The starting design is a 64-residue minibinder modelled against the ribonuclease VapC from Pseudomonadota. Its second and third helices lie across a largely helical patch of the target. The structures and outcomes here are all computed predictions, unconfirmed by experiment.

Target sequence: MACLLDTDVLIHLRDGDTVIADKVAALDEAVLMSIVSRLELEGGVYREPAYAHVRRARLDAILAAVPTIAFDDEAAAAYGAIVASAGYSRRKLLDRMIAAQALVHRASLATTNGDDYGDVPGLRLLKW

Starting binder: MKEIRKLMKKFAKKLEKVAGSKSSPNLFLKYFLKFILELSSKPIISSKEISEIYNIFYNKFIKK

In silico complex, binder last:
Amino acid sequence: MACLLDTDVLIHLRDGDTVIADKVAALDEAVLMSIVSRLELEGGVYREPAYAHVRRARLDAILAAVPTIAFDDEAAAAYGAIVASAGYSRRKLLDRMIAAQALVHRASLATTNGDDYGDVPGLRLLKW
Amino acid sequence: MKEIRKLMKKFAKKLEKVAGSKSSPNLFLKYFLKFILELSSKPIISSKEISEIYNIFYNKFIKK
């Protein structure tokens, strides 16, 4: 079984949060990240130009160490099932794409914002 | 360059502790990120160099 690291967890790792780093190190499962989280992190590198060089290096370290899973046809179908169950929400698009990937891969989702995923049936959450 | 070599020695020493107790990719991830955090406060290194460093140390200490 694998553990998918949510975007907020990856941001904490990028920023050197030792509590989050220790929690990840204690996992017995292989850790993965979503292509959606990479998209958000890539944007974040250049959001504050003064920190771009530091954030670039740190994101590259995460990308080297944590496999990124693609968003494929199965994930798109799982996203549709979430919408069918919980109702459409543009605000939740990215979170639901990540949740869909966790469902398809039968992975737990590690997050510090677990309340954001309460409407996703069958999702196994590691609330940090 | 002298600073980077010093940090690489420090990182290699920490990796020996991981190999000596129990190999864990997730524990290696923690130490690798800590190393890059320390390195990023110094002269900027490229994405290619980061990937090369990861692969060299991962293959040497985790995958052997």

On the binder's second helix, Asn26 hydrogen-bonds to the target backbone, Lys30 forms a salt bridge with target Asp22, and Ser40 bonds to target Arg58. Between them, Leu29, Phe32, Leu33, Ile36 and Leu37 provide a nonpolar face. On the third helix, Ser47, Ile50 and Tyr54 follow the target from Ala57 to Ala65. Each mutant carries substitutions in the binder and is compared with the working design, the best so far.

## Mutant 1

Problem: Leucine 37 to phenylalanine comes with serine 41 to asparagine. Leu37 rests against target Gly16 and Arg58, while Ser41 has no lasting contact. Where is the mutant predicted to land relative to the starting design?

Solution: Above it, and it becomes the working design. Phe37 additionally reaches target Leu13 and Arg14, and Asn41 grazes Arg58. Broader coverage may outweigh the hydrogen bonds lost by binder Ser40 and Ser47, but neither substitution is tested alone.

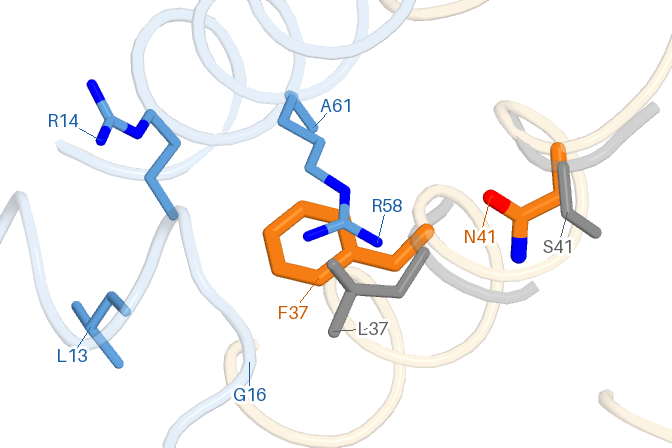
Leucine 37 to phenylalanine and serine 41 to asparagine near target Leu13, Arg14, Gly16 and Arg58, with old side chains gray, new ones orange and target residues blue. Throughout, dashed lines are the polar contacts of just the one model drawn; the text counts only contacts that most of the models share.

## Mutant 2

Problem: Asparagine 26 to tyrosine comes with isoleucine 36 to valine. Asn26 touches target Ala25 and bonds to the backbone of Leu27 and Glu29; Ile36 meets target Ala61. Would the pair be worth keeping?

Solution: No, predicted binding declines sharply. No reliable placement emerges, so new contacts cannot be read. A bulky ring may fit poorly where the small amide sat, though valine could contribute.

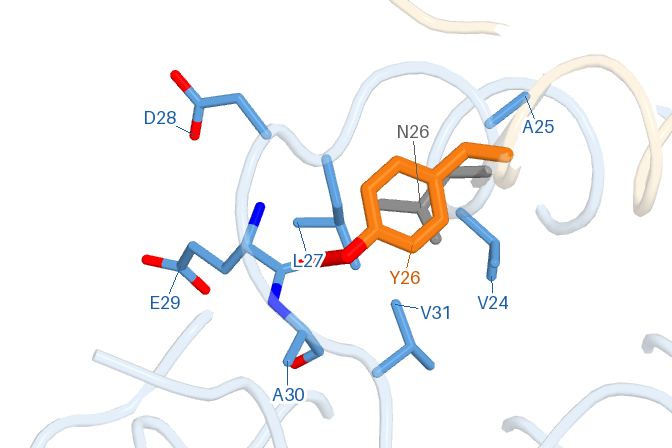
Asparagine 26 to tyrosine beside target Ala25, Leu27 and Glu29.

## Mutant 3

Problem: The substitutions are lysine 10 to glutamate, phenylalanine 37 to isoleucine and proline 43 to glutamine. Only Phe37 touches the target, at Leu13, Arg14, Gly16 and Arg58. Is this a gain-of-binding mutant?

Solution: Yes, the predicted gain is large, and all three carry forward. Ile37 keeps only target Arg58, but binder Ser40 and Asn41 now hydrogen-bond to that arginine, and binder Leu33 regains target Leu13. The smaller side chain may let its neighbors settle closer. Glu10 and Gln43 make no lasting contact, yet could help indirectly.

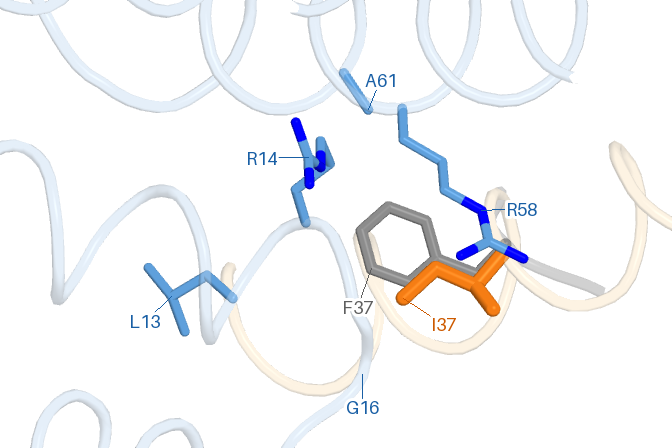
Phenylalanine 37 to isoleucine near target Leu13, Gly16 and Arg58.

## Mutant 4

Problem: Lysine 30 to glutamate joins isoleucine 44 to leucine and isoleucine 45 to tyrosine. Lys30 pairs with target Asp22 and touches Ala25; the isoleucines brush target His53 and Ala57, respectively. Does this improve, impair or maintain binding?

Solution: It likely impairs binding severely, and the model finds no dependable arrangement. Putting a negative charge opposite target Asp22 is a plausible cause, although the loop substitutions may share responsibility.

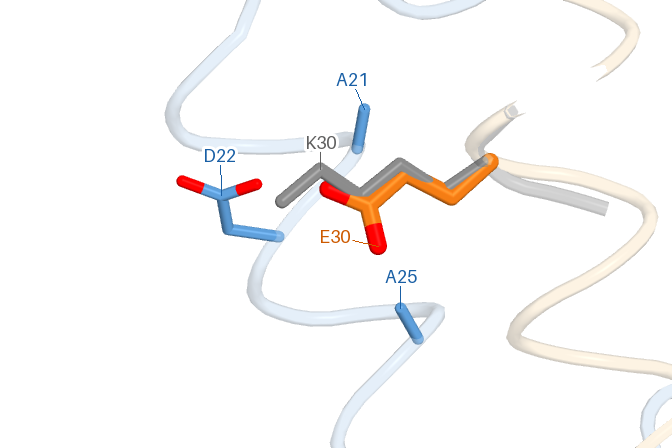
Lysine 30 to glutamate beside target Ala21, Asp22 and Ala25.

## Mutant 5

Problem: Phe32 lies against target Ala61 and Ala65. The claim is that phenylalanine 32 to tyrosine makes a better binder. Agree or disagree?

Solution: Disagree; it is predicted to bind worse. Tyr32 touches the same alanines, and binder Ser47 even recovers its bond to target Asp60. The contacts do not explain the loss, though a hydroxyl may be unwelcome beside these methyl groups.

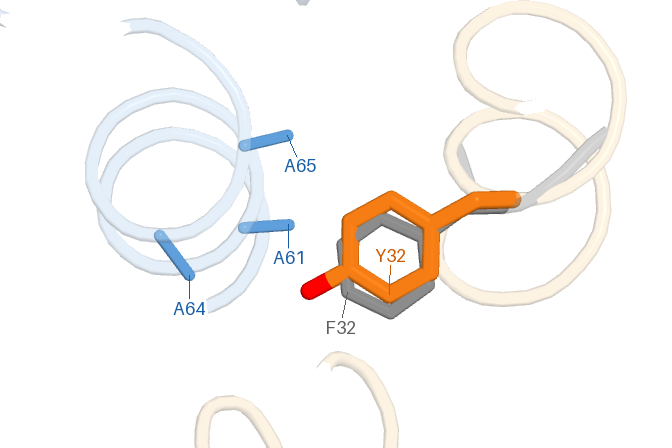
Phenylalanine 32 to tyrosine near target Ala61, Ala64 and Ala65.

## Mutant 6

Problem: Assume isoleucine 44 to aspartate and isoleucine 50 to valine are introduced. Ile44 skims target His53, and Ile50 sits against target Ala57, Asp60 and Ala61. Is binding predicted to drop?

Solution: No, it is predicted to rise, and both join the working design. Each keeps its predecessor's contacts, while binder Ile36 reaches target Arg58 and binder Ser47 bonds to target Asp60. Valine may allow a closer fit, or aspartate may better suit an exposed loop.

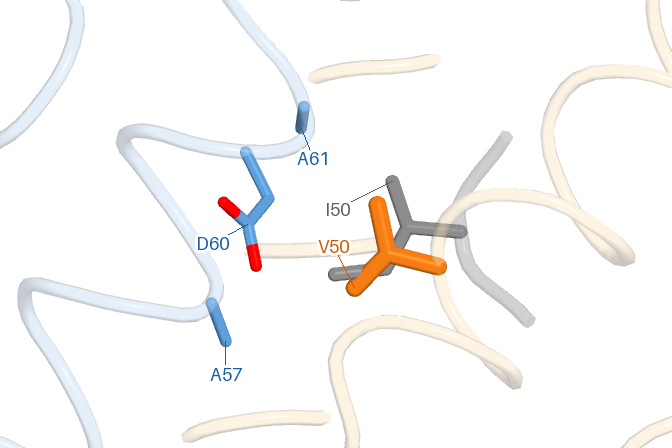
Isoleucine 50 to valine against target Ala57, Asp60 and Ala61.

## Mutant 7

Problem: Asparagine 41 to alanine comes with valine 50 to tyrosine. Asn41 bonds to target Arg58, and Val50 meets target Ala57, Asp60 and Ala61. Where does the prediction place this mutant relative to the working design?

Solution: Far below it, with no trustworthy binding position. Alanine cannot make the side-chain hydrogen bond, and tyrosine may be too large between the helices. Either could be responsible.

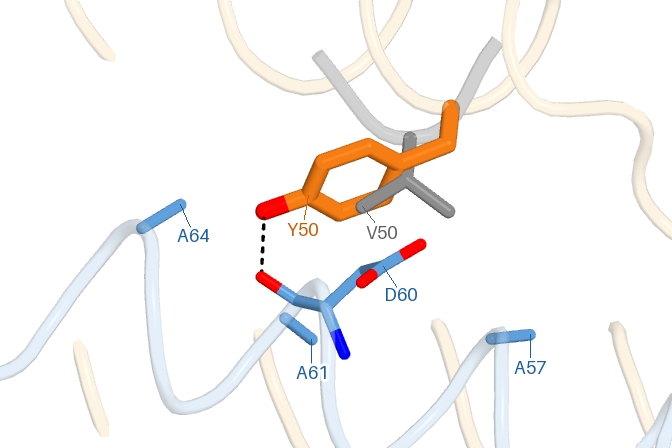
Valine 50 to tyrosine near target Ala57, Asp60, Ala61 and Ala64.

## Mutant 8

Problem: Tyr54 covers target Ala64 and Ala65. Would tyrosine 54 to tryptophan be worth keeping?

Solution: Not especially; predicted binding barely changes, so tyrosine stays. Trp54 covers the same alanines, suggesting that either ring is broad enough for this patch.

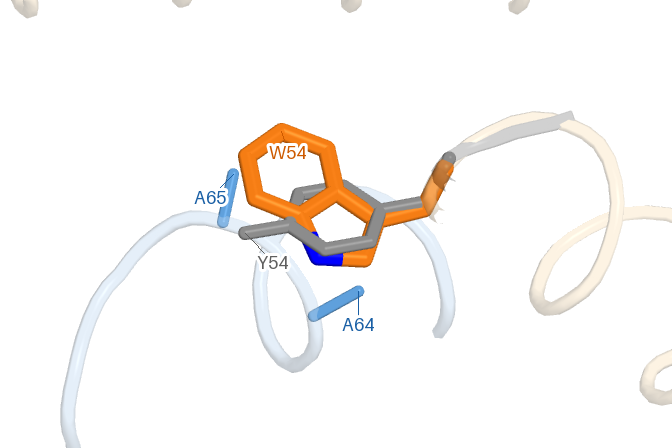
Tyrosine 54 to tryptophan over target Ala64 and Ala65.

## Mutant 9

Problem: The substitutions are asparagine 26 to glutamate, isoleucine 37 to leucine and aspartate 44 to valine. Asn26 bonds to the target backbone, Ile37 touches target Arg58, and Asp44 grazes target His53. Is this a gain-of-binding mutant?

Solution: No, it is predicted to lose heavily, and its placement is uncertain. Glutamate lacks asparagine's hydrogen-bond donor and brings negative charge near target Asp28 and Glu29. That may matter, but the substitutions cannot be separated.

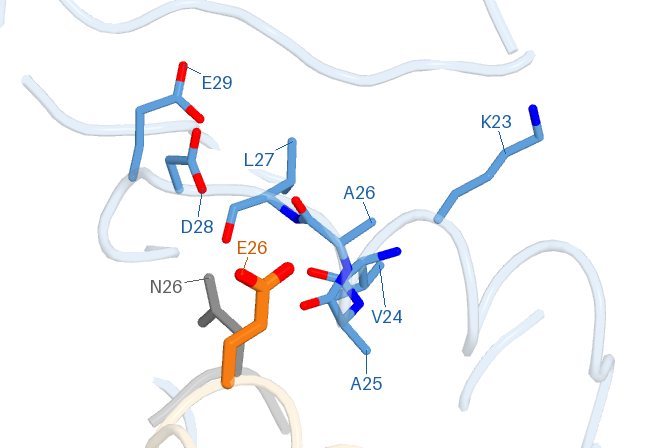
Asparagine 26 to glutamate, laid onto the earlier design's pose, near target Ala25, Leu27, Asp28 and Glu29.

## Mutant 10

Problem: Asparagine 26 to valine joins isoleucine 37 to tyrosine and aspartate 44 to glutamine. The old residues meet the target at the Ala25 to Glu29 stretch, Arg58 and, lightly, His53. Does this improve, impair or maintain binding?

Solution: It likely impairs binding. Tyr37 spreads over target Asp15, Gly16 and Arg58, and Gln44 leans more fully on His53. Val26 retains target Ala25 but loses the backbone bonds, which the added surface may fail to repay.

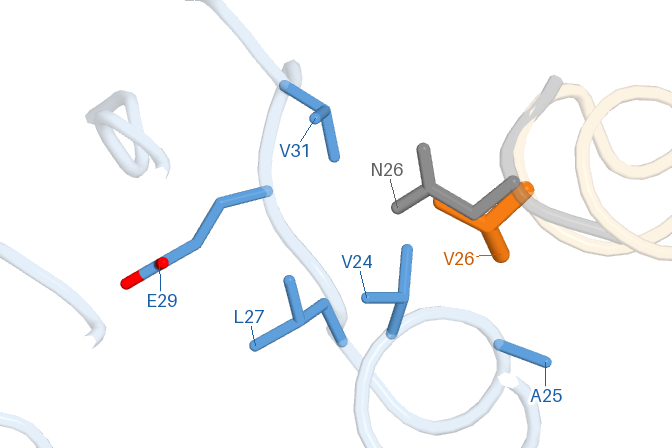
Asparagine 26 to valine near target Ala25, Leu27 and Glu29.

## Mutant 11

Problem: Asn26 touches target Ala25 and bonds to the Leu27 and Glu29 backbone. The claim is that asparagine 26 to leucine, alone, makes a better binder. Agree or disagree?

Solution: Disagree; modelled binding is worse. Leu26 finds no lasting contact and the binder shifts. Binder Lys30 takes over the backbone bonds but gives up target Asp22. This isolated substitution suggests that a small polar group suits the position better than a hydrocarbon.

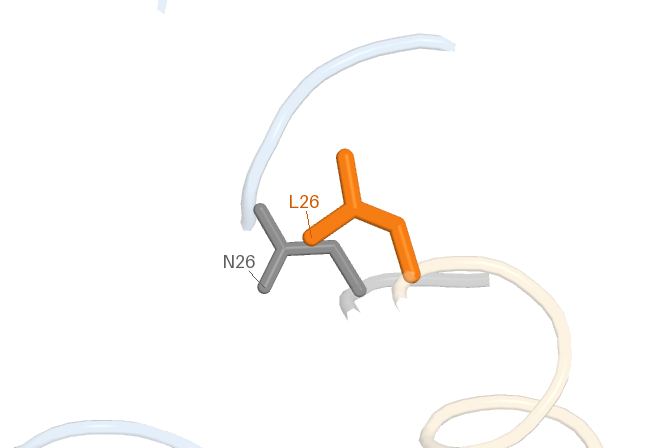
Asparagine 26 to leucine, with the old binder laid onto the new pose and no target residue close enough to draw.

## Mutant 12

Problem: Assume aspartate 44 to serine and tyrosine 54 to serine are introduced. Asp44 brushes target His53, and Tyr54 covers target Ala64 and Ala65. Is binding predicted to drop?

Solution: Yes, it is predicted to drop. Ser44 has no lasting contact and Ser54 only skims target Ala64, while binder Leu33 loses target Ala61. Removing the ring probably leaves the alanine patch poorly covered, though position 44 may also matter.

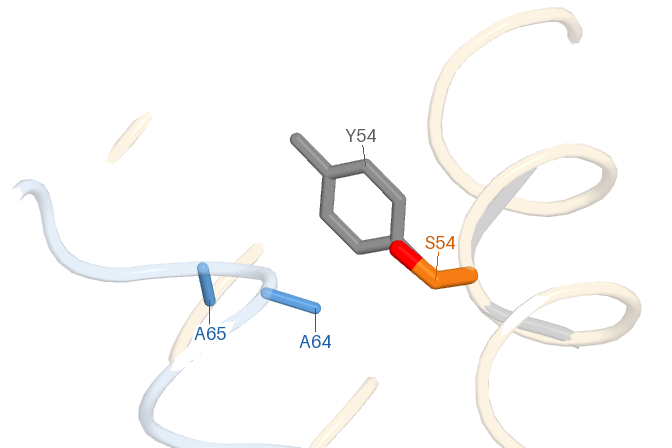
Tyrosine 54 to serine beside target Ala64 and Ala65.

## Mutant 13

Problem: The substitutions are isoleucine 37 to tyrosine, serine 47 to histidine and tyrosine 54 to leucine. Ile37 meets target Arg58, Ser47 bonds to target Asp60, and Tyr54 covers target Ala64 and Ala65. Where is this mutant expected to land?

Solution: Far below the working design. Tyr37 again adds target Asp15 and Gly16, His47 trades the Asp60 bond for contact with His53, and Leu54 meets Asp60 and Ala61 instead. Bulk at 37 and the missing ring at 54 both recur from earlier losses, but neither is isolated.

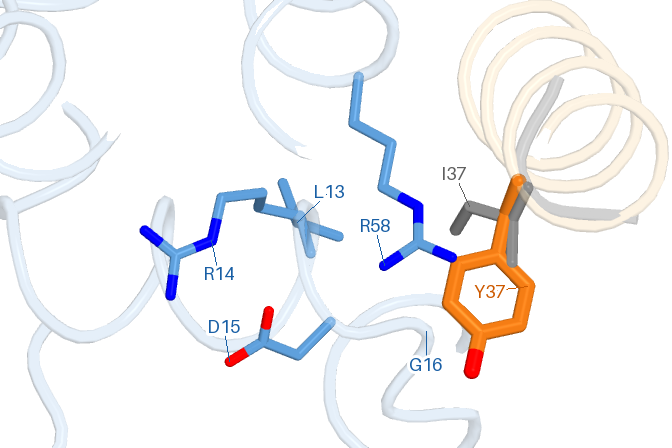
Isoleucine 37 to tyrosine near target Asp15, Gly16 and Arg58.

## Mutant 14

Problem: Ser47 hydrogen-bonds to target Asp60. Would serine 47 to lysine be worth keeping?

Solution: Not especially; computed binding is about level, and serine stays. Lys47 rests against target Asp60 without forming a salt bridge. That particular hydrogen bond therefore seems replaceable.

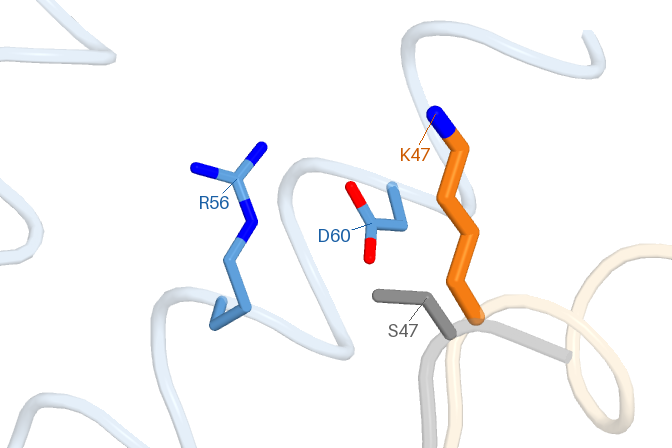
Serine 47 to lysine near target Arg56 and Asp60.

## Mutant 15

Problem: Leu29 lies against target Val66. Should leucine 29 to asparagine be considered a gain-of-binding substitution?

Solution: Yes, it gains predicted binding and enters the working design. The binder shifts, placing Asn29 against target Ala65. Binder Asn26 gives up its backbone bonds and moves to target Ala30, while binder Lys30 reaches target Val24 and the Leu27 backbone. The benefit appears to come from this reseating, since Asn29 makes no hydrogen bond to the target.

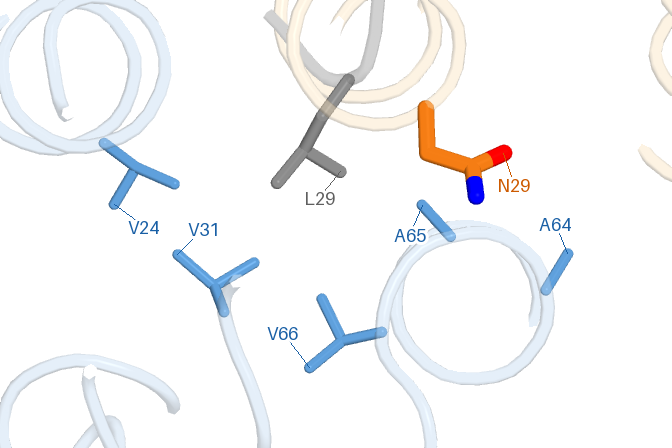
Leucine 29 to asparagine near target Ala64, Ala65 and Val66.

## Mutant 16

Problem: Lysine 34 to glycine joins aspartate 44 to tyrosine and serine 46 to tyrosine. Lys34 now pairs with target Asp22 and touches Ala25, Asp44 bonds to target His53, and Ser46 brushes target His53 and Ala57. Does this improve, impair or maintain binding?

Solution: It likely impairs binding greatly. Gly34 merely grazes target Ala21, Tyr44 touches His53 without the hydrogen bond, and Tyr46 skims Ala57. The lost polar pairings probably contribute, and glycine may also loosen the helix.

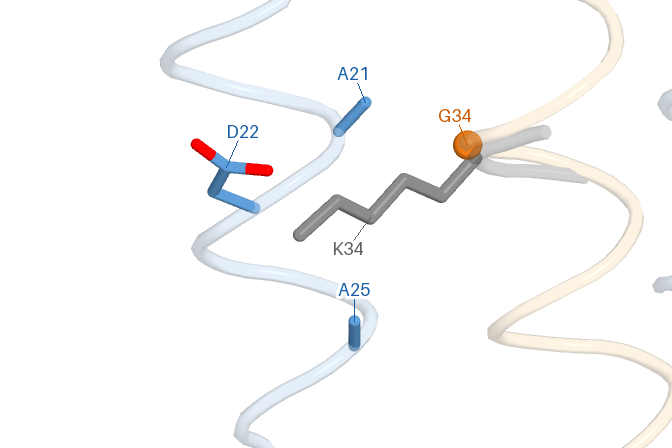
Lysine 34 to glycine beside target Ala21, Asp22 and Ala25.

## Mutant 17

Problem: Binder Phe61 has no lasting target contact. The claim is that phenylalanine 61 to tyrosine makes a better binder. Agree or disagree?

Solution: Disagree; it is expected to bind worse. Tyr61 also stays off the target, while binder Lys30 loses target Val24 and binder Phe32 gains target Ala61. These contacts offer no clear explanation; the hydroxyl may disturb the binder's own packing.

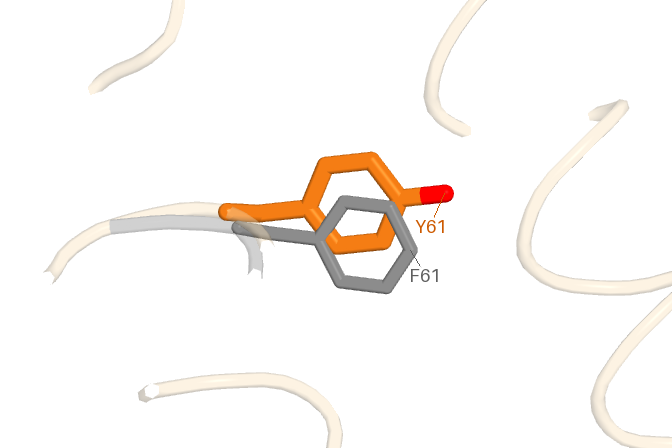
Phenylalanine 61 to tyrosine, with no target residue close enough to draw.

## Mutant 18

Problem: Assume asparagine 26 to leucine and serine 51 to lysine are introduced. Asn26 touches target Ala30, and Ser51 has no lasting contact. Is binding predicted to drop?

Solution: Yes, a drop is predicted. Leu26 keeps target Ala30 and Lys51 forms a salt bridge with target Asp60, but binder Lys30 and Tyr31 lose target Val24 and Ala25, respectively. Leucine may again be the problem, although here it removes no backbone bonds and is not tested alone.

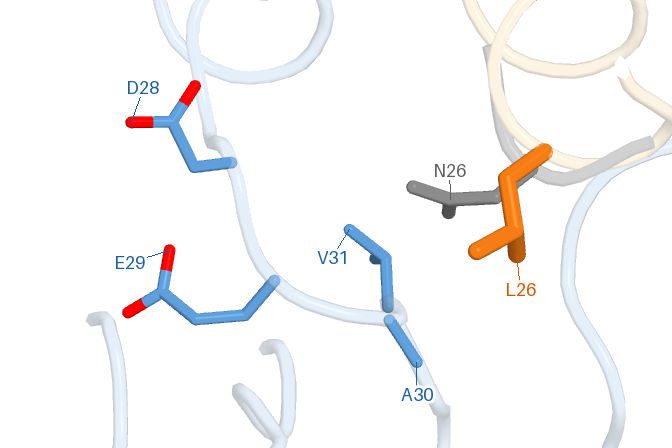
Asparagine 26 to leucine near target Asp28, Glu29, Ala30 and Val31.

## What the target wants

The best design is mutant 15, predicted to bind far better than the start, with a confidently modelled interface. It carries Glu10, Asn29, Ile37, Asn41, Gln43, Asp44 and Val50.

Final binder: MKEIRKLMKEFAKKLEKVAGSKSSPNLFNKYFLKFIIELSNKQDISSKEVSEIYNIFYNKFIKK

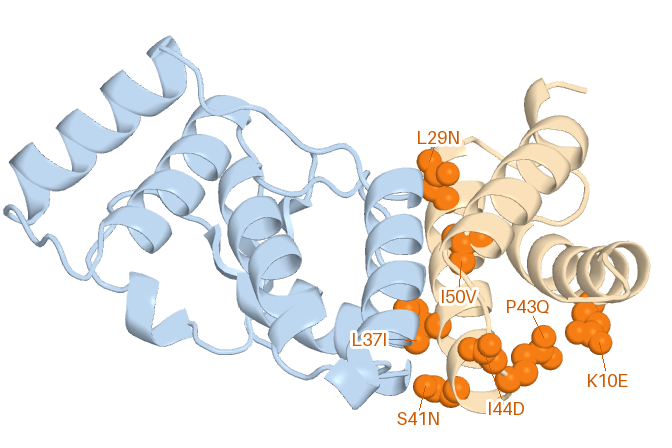
The whole final complex, with the target pale blue, the binder pale orange and side chains that differ from the start as orange spheres.

The predictions favor compact nonpolar side chains at the center. Binder Leu33, Ile36 and Val50 surround target Ala61, and binder Ile37 fits against target Gly16, Ala21 and Arg58. An aromatic ring, tyrosine or tryptophan, suits binder position 54 over target Ala64.

Around this center they favor polar partners: binder Ser40 and Asn41 for target Arg58, Asp44 for target His53, Lys34 for target Asp22, and Lys30 for the target backbone at Leu27 and Glu29. Asparagine is preferred at binder positions 26 and 29, while 47 accepts serine or lysine.

The predictions disfavor leucine at binder position 26 and tyrosine at 32 or 61. On the weaker evidence of combined substitutions, they also argue against tyrosine at 37 or 50, glutamate at 26 or 30, glycine at 34 and losing the ring at 54. Extra contacts, even a new salt bridge, do not ensure better predicted binding.